Biochemist: How does a nanobody grip a surface built mostly of strands, where charged groups that favour water lie among aromatic rings that favour burial? That is the problem at this site on a DUF3024 domain-containing protein from Vibrio.

The target: MSVSQMAIGRLYKSIELLCGQRNANVSVELGKCLYEPLEDGIELYQAHFLLDSQHSEYTSPVAKISYDSQSQLWQFYVPKSGDDELTWVPYQALPTTNNLENILDLLESDPSGCFWS

The starting nanobody: QVQLVESGGGLVQAGGSLRLSCAASGATSGRGLMTWFRQAPGKEREFVAAVMASGGMATYLPSVKGRFTISRDNAKNTVYLQMSSLKPEDTAVYYCGGFAYSPDDPNKLRKYWGQGTQVTVSS

Computed backbone of the complex, before any changes:
């Protein structure tokens, strides 16, 4: 198993645990943490149970995490939403890291309150 | 360009069943998160169910949990909503939607919605 494959495997397990813990503790109004596996990473979403009257959408993007095998760095992105599209842009406080736990800690603690709304 | 087409709606008596389909077509993968919403006349749009592209995890509006099942057929690039024990309160236009990758930028996703399919549950 390559270094890249092991890194992605660690990511999937870590996100599964993070989402599982959040989903066990989150009220209905905050919605449910979901993820989409990628070839080189993962995208996080939140599915909301209450209607947002402004947008008619009950899913919102949370974050994207990818692994660059050449640099051996994790890349951490946050959503920038437009009318009919979503762009993942680097998270300014920690755009890259060699330690996945740094990203997981930020997602868990949500110090600016912007990941899980 | 991705297109989402819902089908399978219709008129059914209370207690009945329907299976809705949401087929994705176009150049992009249908691997984004897929969601079913519904909207009854004069009401706001309501989340019903969501499923990941992998088909592993799904979540449901509490009032439909146990009655509705969302699933995915990767070979057909299609998401289904199996509805059973239908109630008049389930009457609505059902839409599928989600995000799909743009083929020209791995960091760009486009939002997509279908045109909807009418479900009418008579008492």
């Amino acid at each position: 198993m390559s270094v890249s494959q092991m890194a992605i495997g660690r990511l999937y397990k870590s996100i599964e645990l993070l989402c599982g813990q959040r989903n066990a503790n989150v009220s209905v109004e905050l919605g449910k943490c979901l993820y989409e596996p990628l070839e080189d990473g993962i995208e996080l979403y939140q599915a909301h149970f209450l209607l947002d009257s402004q947008h008619s959408e009950y899913t919102s993007p949370v974050a994207k995490i990818s692994y660059d095998s050449q640099s051996q760095l994790w890349q951490f992105y946050v959503p920038k939403s437009g009318d009919d599209e979503l762009t993942w842009v680097p998270y300014q406080a920690l755009p890259t890291t060699n330690n996945l736990e740094n990203i997981l800690d930020l997602l868990e603690s949500d110090p600016s309150g912007c990941f899980w709304s | 360009q991705v297109q989402l087409v819902e089908s399978g709606g219709g008129l059914v008596q209370a207690g009945g069943s329907l299976r809705l389909s949401c087929a994705a077509s176009g150049a992009t993968s249908g691997r984004g998160l897929m969601t079913w919403f519904r909207q009854a006349p004069g009401k706001e749009r309501e989340f019903v169910a969501a499923v990941m592209a992998s088909g592993g995890m799904a979540t449901y509006l509490p009032s439909v949990k146990g009655r509705f099942t969302i699933s995915r057929d990767n070979a057909k690039n299609t998401v289904y909503l199996q509805m059973s024990s239908l109630k008049p309160e389930d009457t609505a236009v059902y839409y599928c939607g989600g995000f799909a990758y743009s083929p020209d930028d791995p960091n760009k996703l486009r939002k997509y919605w279908g045109q909807g399919t009418q479900v009418t549950v008579s008492s």

Structural biologist: Every structure and binding effect I describe is computed, not measured. All replacements are in the binder, and each step starts from the best design so far, the template.

Biochemist: What does G32L/L109V do to complex formation?

Structural biologist: The starting design has no reliable placement, so its contacts are unknown. Complex formation is predicted to be disfavoured. The variant cannot be placed either, leaving the cause open.

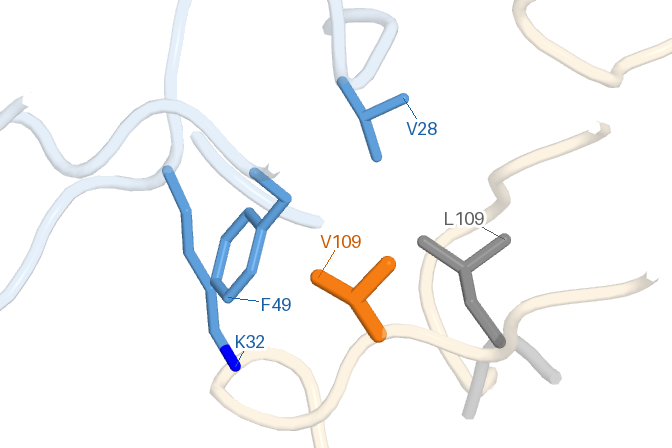
L109V near target Val28, Lys32 and Phe49, with the old binder overlaid on the new pose (old side chain gray, new orange, target residues blue). Only one of the repeated predictions is pictured each time, with dashes for its possible hydrogen bonds; the text follows the consensus of the predictions, so the two can differ.

Biochemist: Is the target bound less tightly after S54Y/L109T?

Structural biologist: Again there are no dependable starting contacts. Yes, less tightly, by prediction, and with no clear binding mode to explain it.

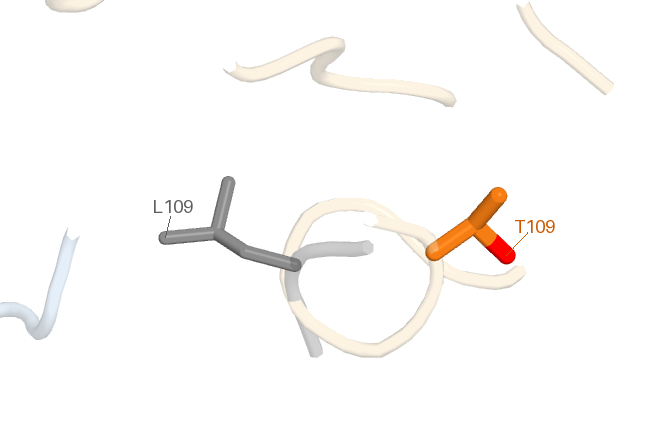
L109T, with the old binder overlaid on the new pose.

Biochemist: Would G56L, in CDR2, make binding worse or better?

Structural biologist: Gly56 has no assignable partner. Better, in the model, and this becomes the template. A defined pose emerges, with Leu56 grazing target Pro37. So light a contact explains little; losing glycine may also stiffen the loop.

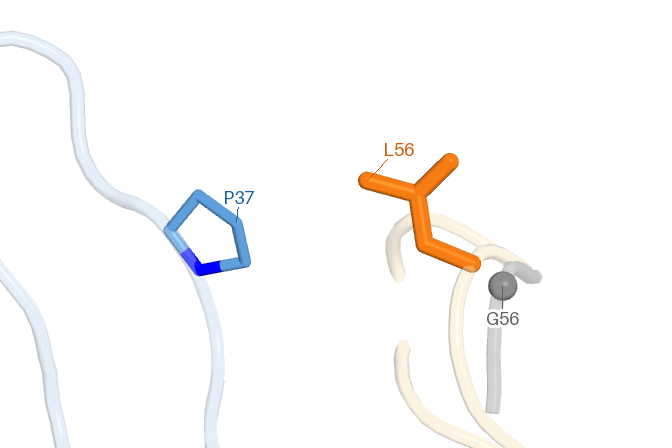
G56L beside target Pro37.

Biochemist: Should S54F go into affinity maturation?

Structural biologist: Ser54 hydrogen-bonds to target Glu36 through both backbone and side chain. No; it is predicted to undermine binding. Phe54 merely brushes target Pro37, probably a poor trade for those bonds.

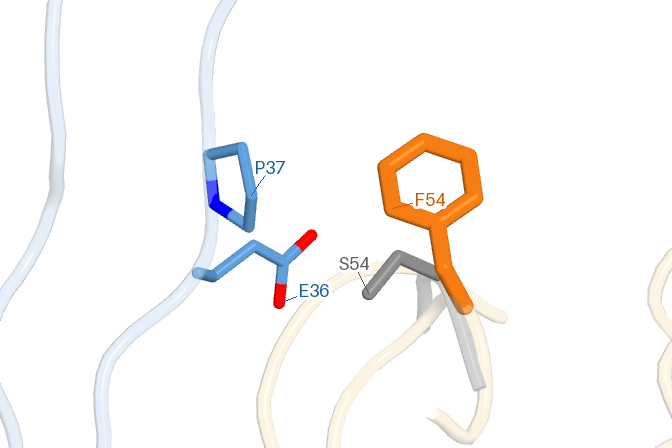
S54F with target Glu36 and Pro37.

Biochemist: Would T35D/F99P bind less well than the template?

Structural biologist: Thr35 lightly contacts target Thr59, and Phe99 rests against target Tyr45. Yes, it is expected to bind far less well, and no reliable pose remains. Burying a carboxylate or distorting the backbone with proline could each be responsible.

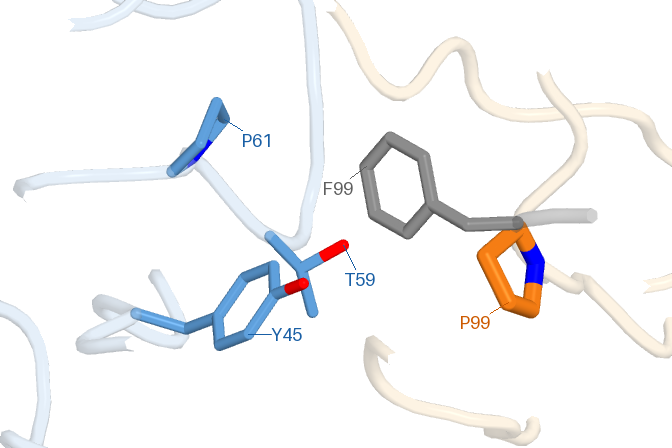
F99P overlaid on the earlier pose, with target Tyr45, Thr59 and Pro61.

Biochemist: Rate Y101R/K111R: helps, hurts or neutral?

Structural biologist: In CDR3, Tyr101 hydrogen-bonds to target Glu43. Lys111 lies against target Glu57, forms a salt bridge with it, and pairs backbones with target Asp84. The change is predicted to help, and both replacements stay. Arg111 keeps those contacts, while Arg101 forms a salt bridge with Glu43. Better charge pairing is plausible, though neither replacement is isolated here.

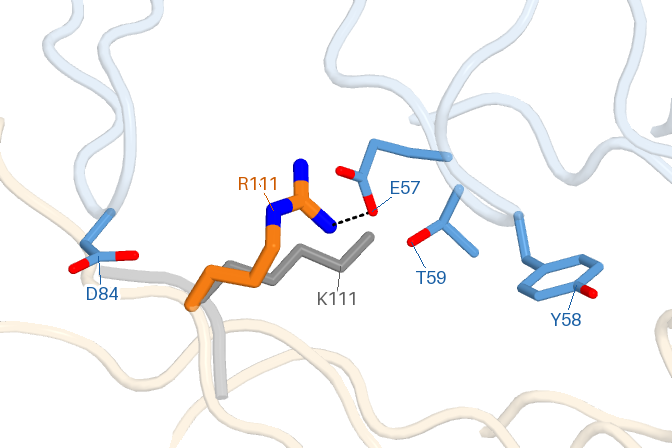
K111R with target Glu57, Tyr58, Thr59 and Asp84.

Biochemist: How does G32T/F99I affect complex formation?

Structural biologist: Gly32, in CDR1, has no steady partner; Phe99 now contacts target Tyr45 and Leu86. Complex formation is predicted to be favoured, so both join the template. Thr32 hydrogen-bonds to Tyr45, and Ile99 sits against target Tyr45 and Thr59. The backbones of binder Arg45 and Glu46 gain hydrogen bonds to target Tyr58, and binder Leu109 reaches target Pro61. An added hydroxyl and a smaller hydrophobe may together seat the nanobody more closely.

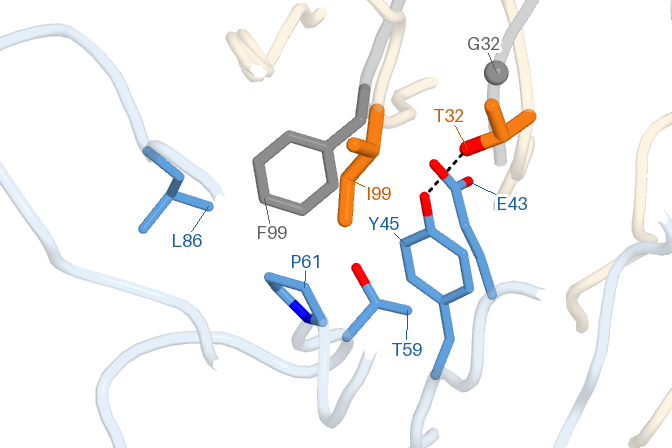
G32T/F99I with target Tyr45, Thr59, Pro61 and Leu86.

Biochemist: Does M52R/S54N loosen the hold?

Structural biologist: Met52 lies across target Leu34, Tyr35, Glu36 and Tyr45, while Ser54 bonds to Glu36. Yes, the predicted hold is far weaker, with no settled pose. Arginine may suit that largely hydrophobic patch poorly, or asparagine may spoil serine's bonding geometry.

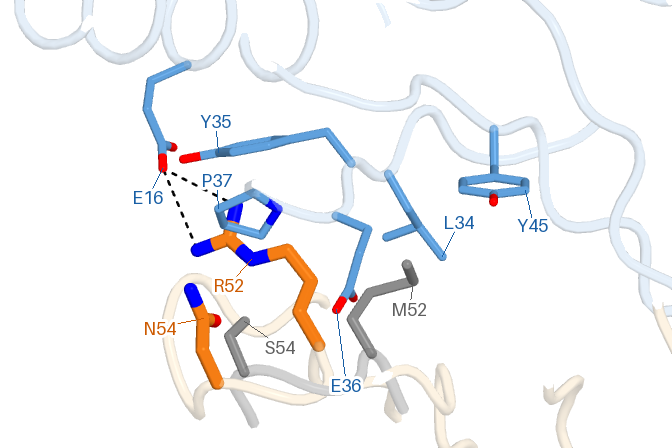
M52R/S54N with target Leu34, Tyr35, Glu36 and Tyr45.

Biochemist: Would N107Y/R111N make a worse binder or a better one?

Structural biologist: Asn107 hydrogen-bonds to target Lys64 and meets target Trp88 through packing and backbone pairing. Arg111 has its Glu57 salt bridge and bonds to the backbone of target Thr59. Far worse, by prediction. The pose becomes uncertain, possibly because CDR3 loses polar anchors.

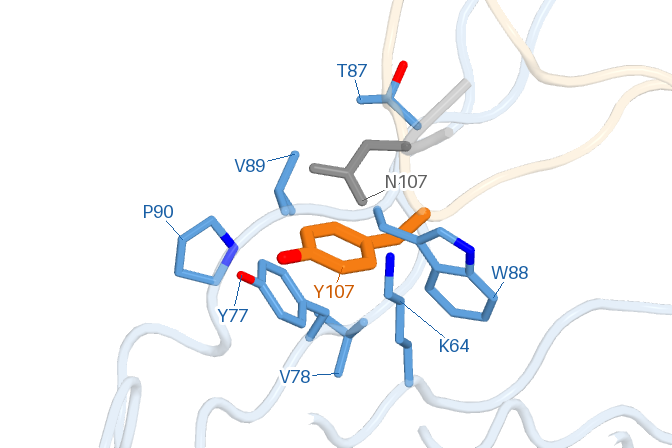
N107Y overlaid on the earlier pose, near target Lys64 and Trp88.

Biochemist: Is L109Y worth including in affinity maturation?

Structural biologist: Leu109 nestles among target Pro61, Leu86 and Trp88, pairing backbones with Leu86. No; computed binding suffers greatly, and the variant has no dependable placement. Tyrosine is probably too bulky for that niche.

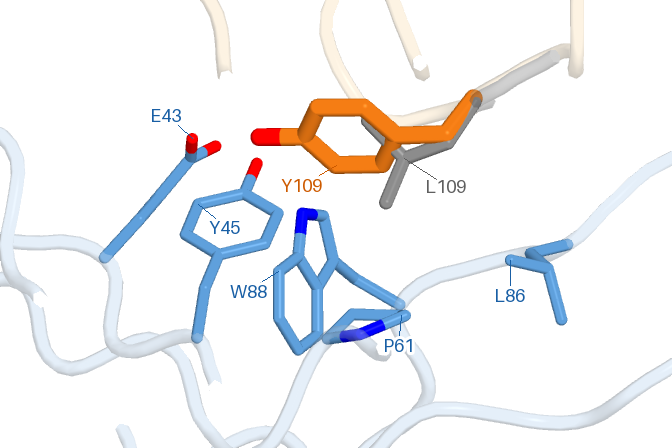
L109Y overlaid on the earlier pose, with target Pro61, Leu86 and Trp88.

Biochemist: Would L33F/S54P bind less well than the template?

Structural biologist: Leu33 contacts target Tyr45 and Thr59, and Ser54 holds target Glu36. Yes, far less well in the model, without a clear pose. Proline lacks both serine's hydroxyl and its backbone NH, and phenylalanine might crowd Tyr45.

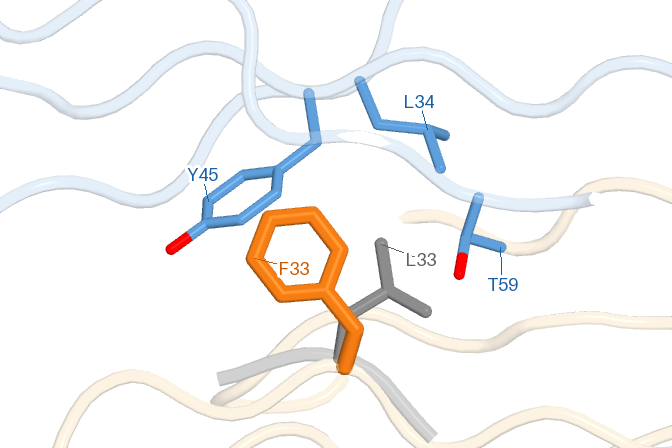
L33F overlaid on the earlier pose, with target Leu34, Tyr45 and Thr59.

Biochemist: Does R101K/L109N help, hurt or neither?

Structural biologist: Arg101 pairs with target Glu43, and Leu109 fills its niche. The change is predicted to hurt badly, leaving no reliable pose. Lysine preserves the charge, so I suspect polar asparagine among hydrophobic neighbours, but the effects cannot be separated.

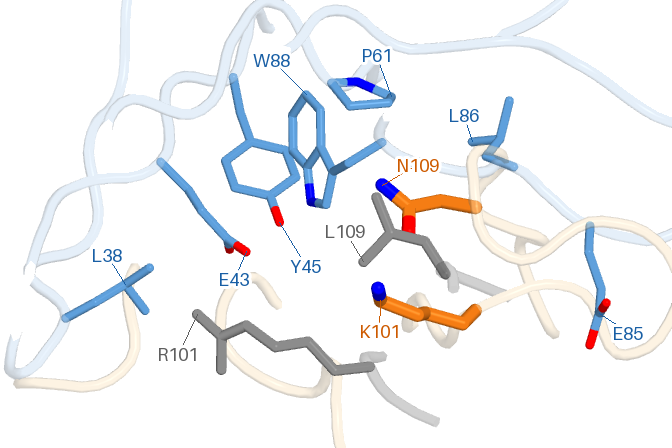
R101K/L109N overlaid on the earlier pose, with target Glu43, Pro61, Leu86 and Trp88.

Biochemist: What does N107Y alone do to complex formation?

Structural biologist: Asn107 bonds to target Lys64 and Trp88. Complex formation is predicted to be strongly disfavoured. Tyr107 touches both but loses the hydrogen bonds, and binder Pro62 leaves target Phe49. Packing apparently cannot substitute for those bonds.

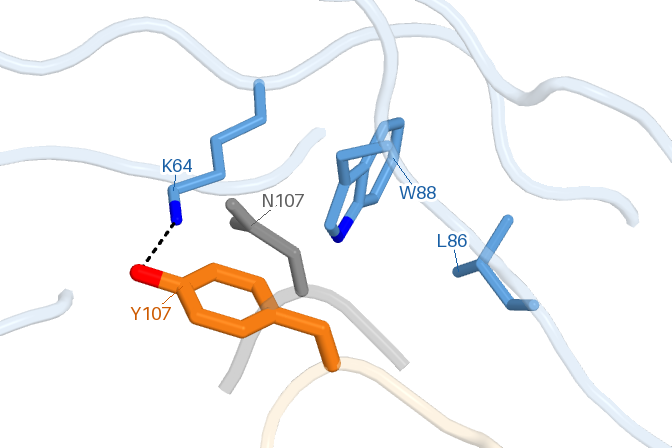
N107Y with target Lys64, Leu86 and Trp88.

Biochemist: Is the target held less tightly after L33I/A100F?

Structural biologist: Leu33 rests on target Tyr45 and Thr59; Ala100 has no consistent partner. No, more tightly, by prediction, and both are kept. Ile33 retains those neighbours, Phe100 finds no steady contact, and binder Arg111 loses its salt bridge. The contacts do not explain the gain.

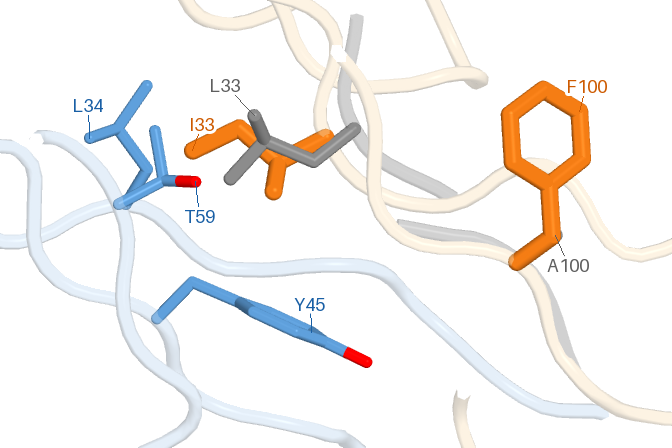
L33I/A100F with target Leu34, Tyr45 and Thr59.

Biochemist: Would going back with R111K be worse or better?

Structural biologist: Arg111 still lies against target Glu57 and bonds to the backbone of target Thr59. Worse, in the model. Lys111 restores the salt bridge and touches target Leu86, but the Thr59 bond disappears, as does binder Trp113's contact with Glu57. Arginine's hydrogen-bonding reach may matter more than charge alone.

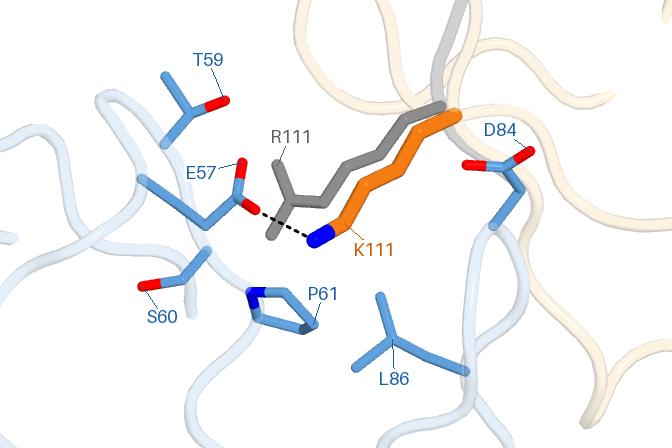
R111K with target Glu57, Thr59 and Leu86.

Biochemist: Should S54E/I99W go into affinity maturation?

Structural biologist: Ser54 bonds to target Glu36; Ile99 contacts target Tyr45 and Thr59. No; predicted binding falls sharply. Glu54 hardly meets Glu36, which probably repels it. Trp99 hydrogen-bonds to target Thr59 and contacts target Glu57, Glu85 and Leu86. Other contacts appear too, but binder Thr32 and Met52 stop packing against Tyr45, suggesting that the large ring shifts the interface.

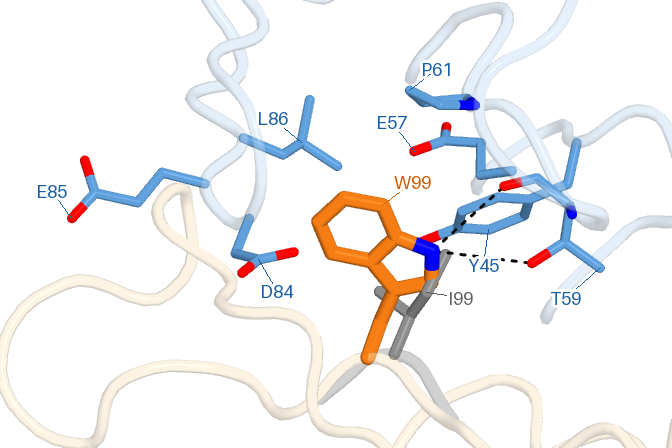
I99W with target Tyr45, Glu57, Thr59, Glu85 and Leu86.

Biochemist: Would R31Y/A58S bind less well than the template?

Structural biologist: Arg31 has no steady partner, and Ala58 skims target Leu34. No, it is expected to bind better, and it becomes the template. Neither new residue consistently touches the target, and some packing against target Leu34, Glu57 and Pro61 is lost elsewhere, so the reason is unclear.

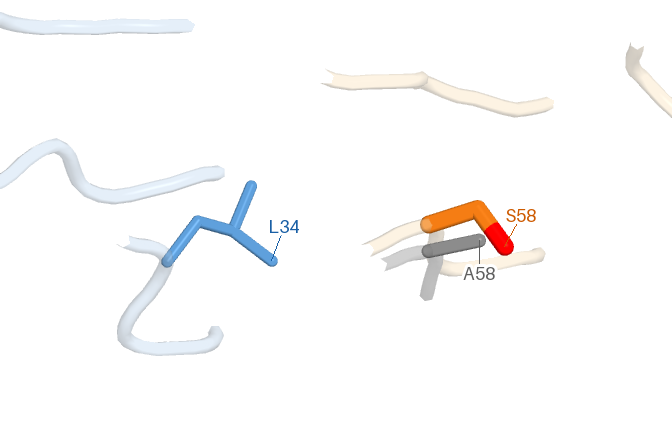
A58S beside target Leu34.

Biochemist: How would you rate T35P/P106V?

Structural biologist: Thr35 sits against target Thr59; Pro106 grazes target Lys64 and Trp88. The pair is predicted to hurt greatly. Pro35 contacts target Tyr58 instead, and Val106 only brushes Lys64. Despite new CDR2 contacts, binder Thr32 and Glu46 lose their hydrogen bonds to target Tyr45 and Tyr58, respectively. Adding one proline and removing another may disturb the backbone.

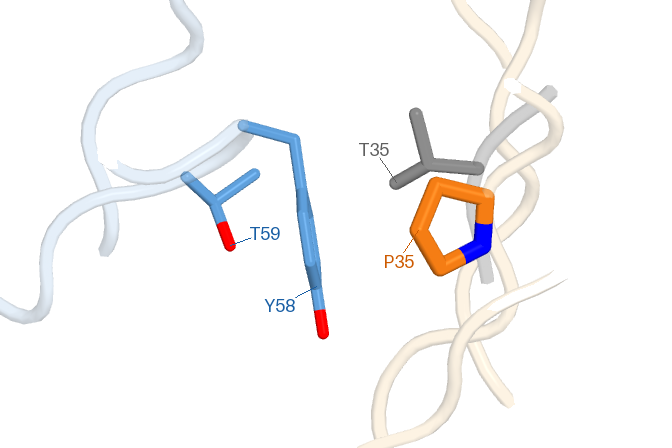
T35P with target Tyr58 and Thr59.

Biochemist: Which design comes out best?

Structural biologist: The one carrying R31Y/G32T/L33I/G56L/A58S/F99I/A100F/Y101R/K111R. Its interface is confidently modelled, and its predicted binding is far better than at the start.

Its sequence: QVQLVESGGGLVQAGGSLRLSCAASGATSGYTIMTWFRQAPGKEREFVAAVMASGLMSTYLPSVKGRFTISRDNAKNTVYLQMSSLKPEDTAVYYCGGIFRSPDDPNKLRRYWGQGTQVTVSS

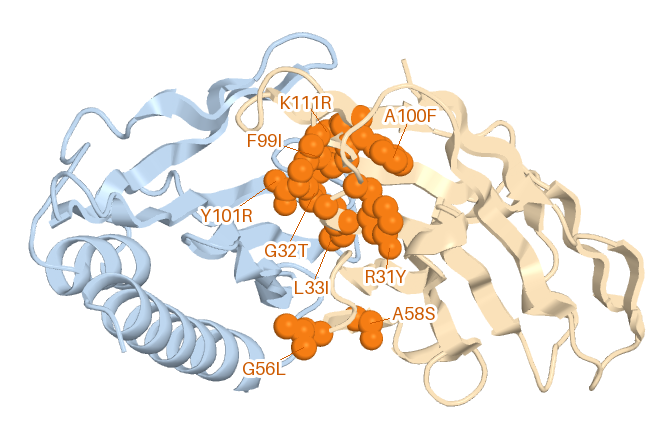
The final complex, target pale blue and binder pale orange, with side chains that differ from the start as orange spheres.

Biochemist: So what does this target want from a binder?

Structural biologist: The predictions favour moderately sized hydrophobes around target Tyr45, namely binder Ile33, Met52 and Ile99, with a hydrogen bond from Thr32. Binder Leu109 fits against target Leu86 and Trp88, and binder Leu56 against target Pro37. Framework Phe37 and Phe47 cover target Tyr58.

They also favour well-placed polar groups: binder Ser54 for target Glu36, Arg101 for target Glu43, Asn107 for target Lys64, and Arg111 for the backbone of target Thr59. CDR3 should keep its backbone pairing with target Leu86 and Trp88.

They argue against aromatic residues at binder positions 54, 107 and 109, and against lysine at 111. Less certainly, because these come in pairs, they disfavour proline at 35, 54 or 99, new charges at 35, 52 or 54, and tryptophan at 99. Preserving fit and hydrogen bonds appears to count for more than adding contacts.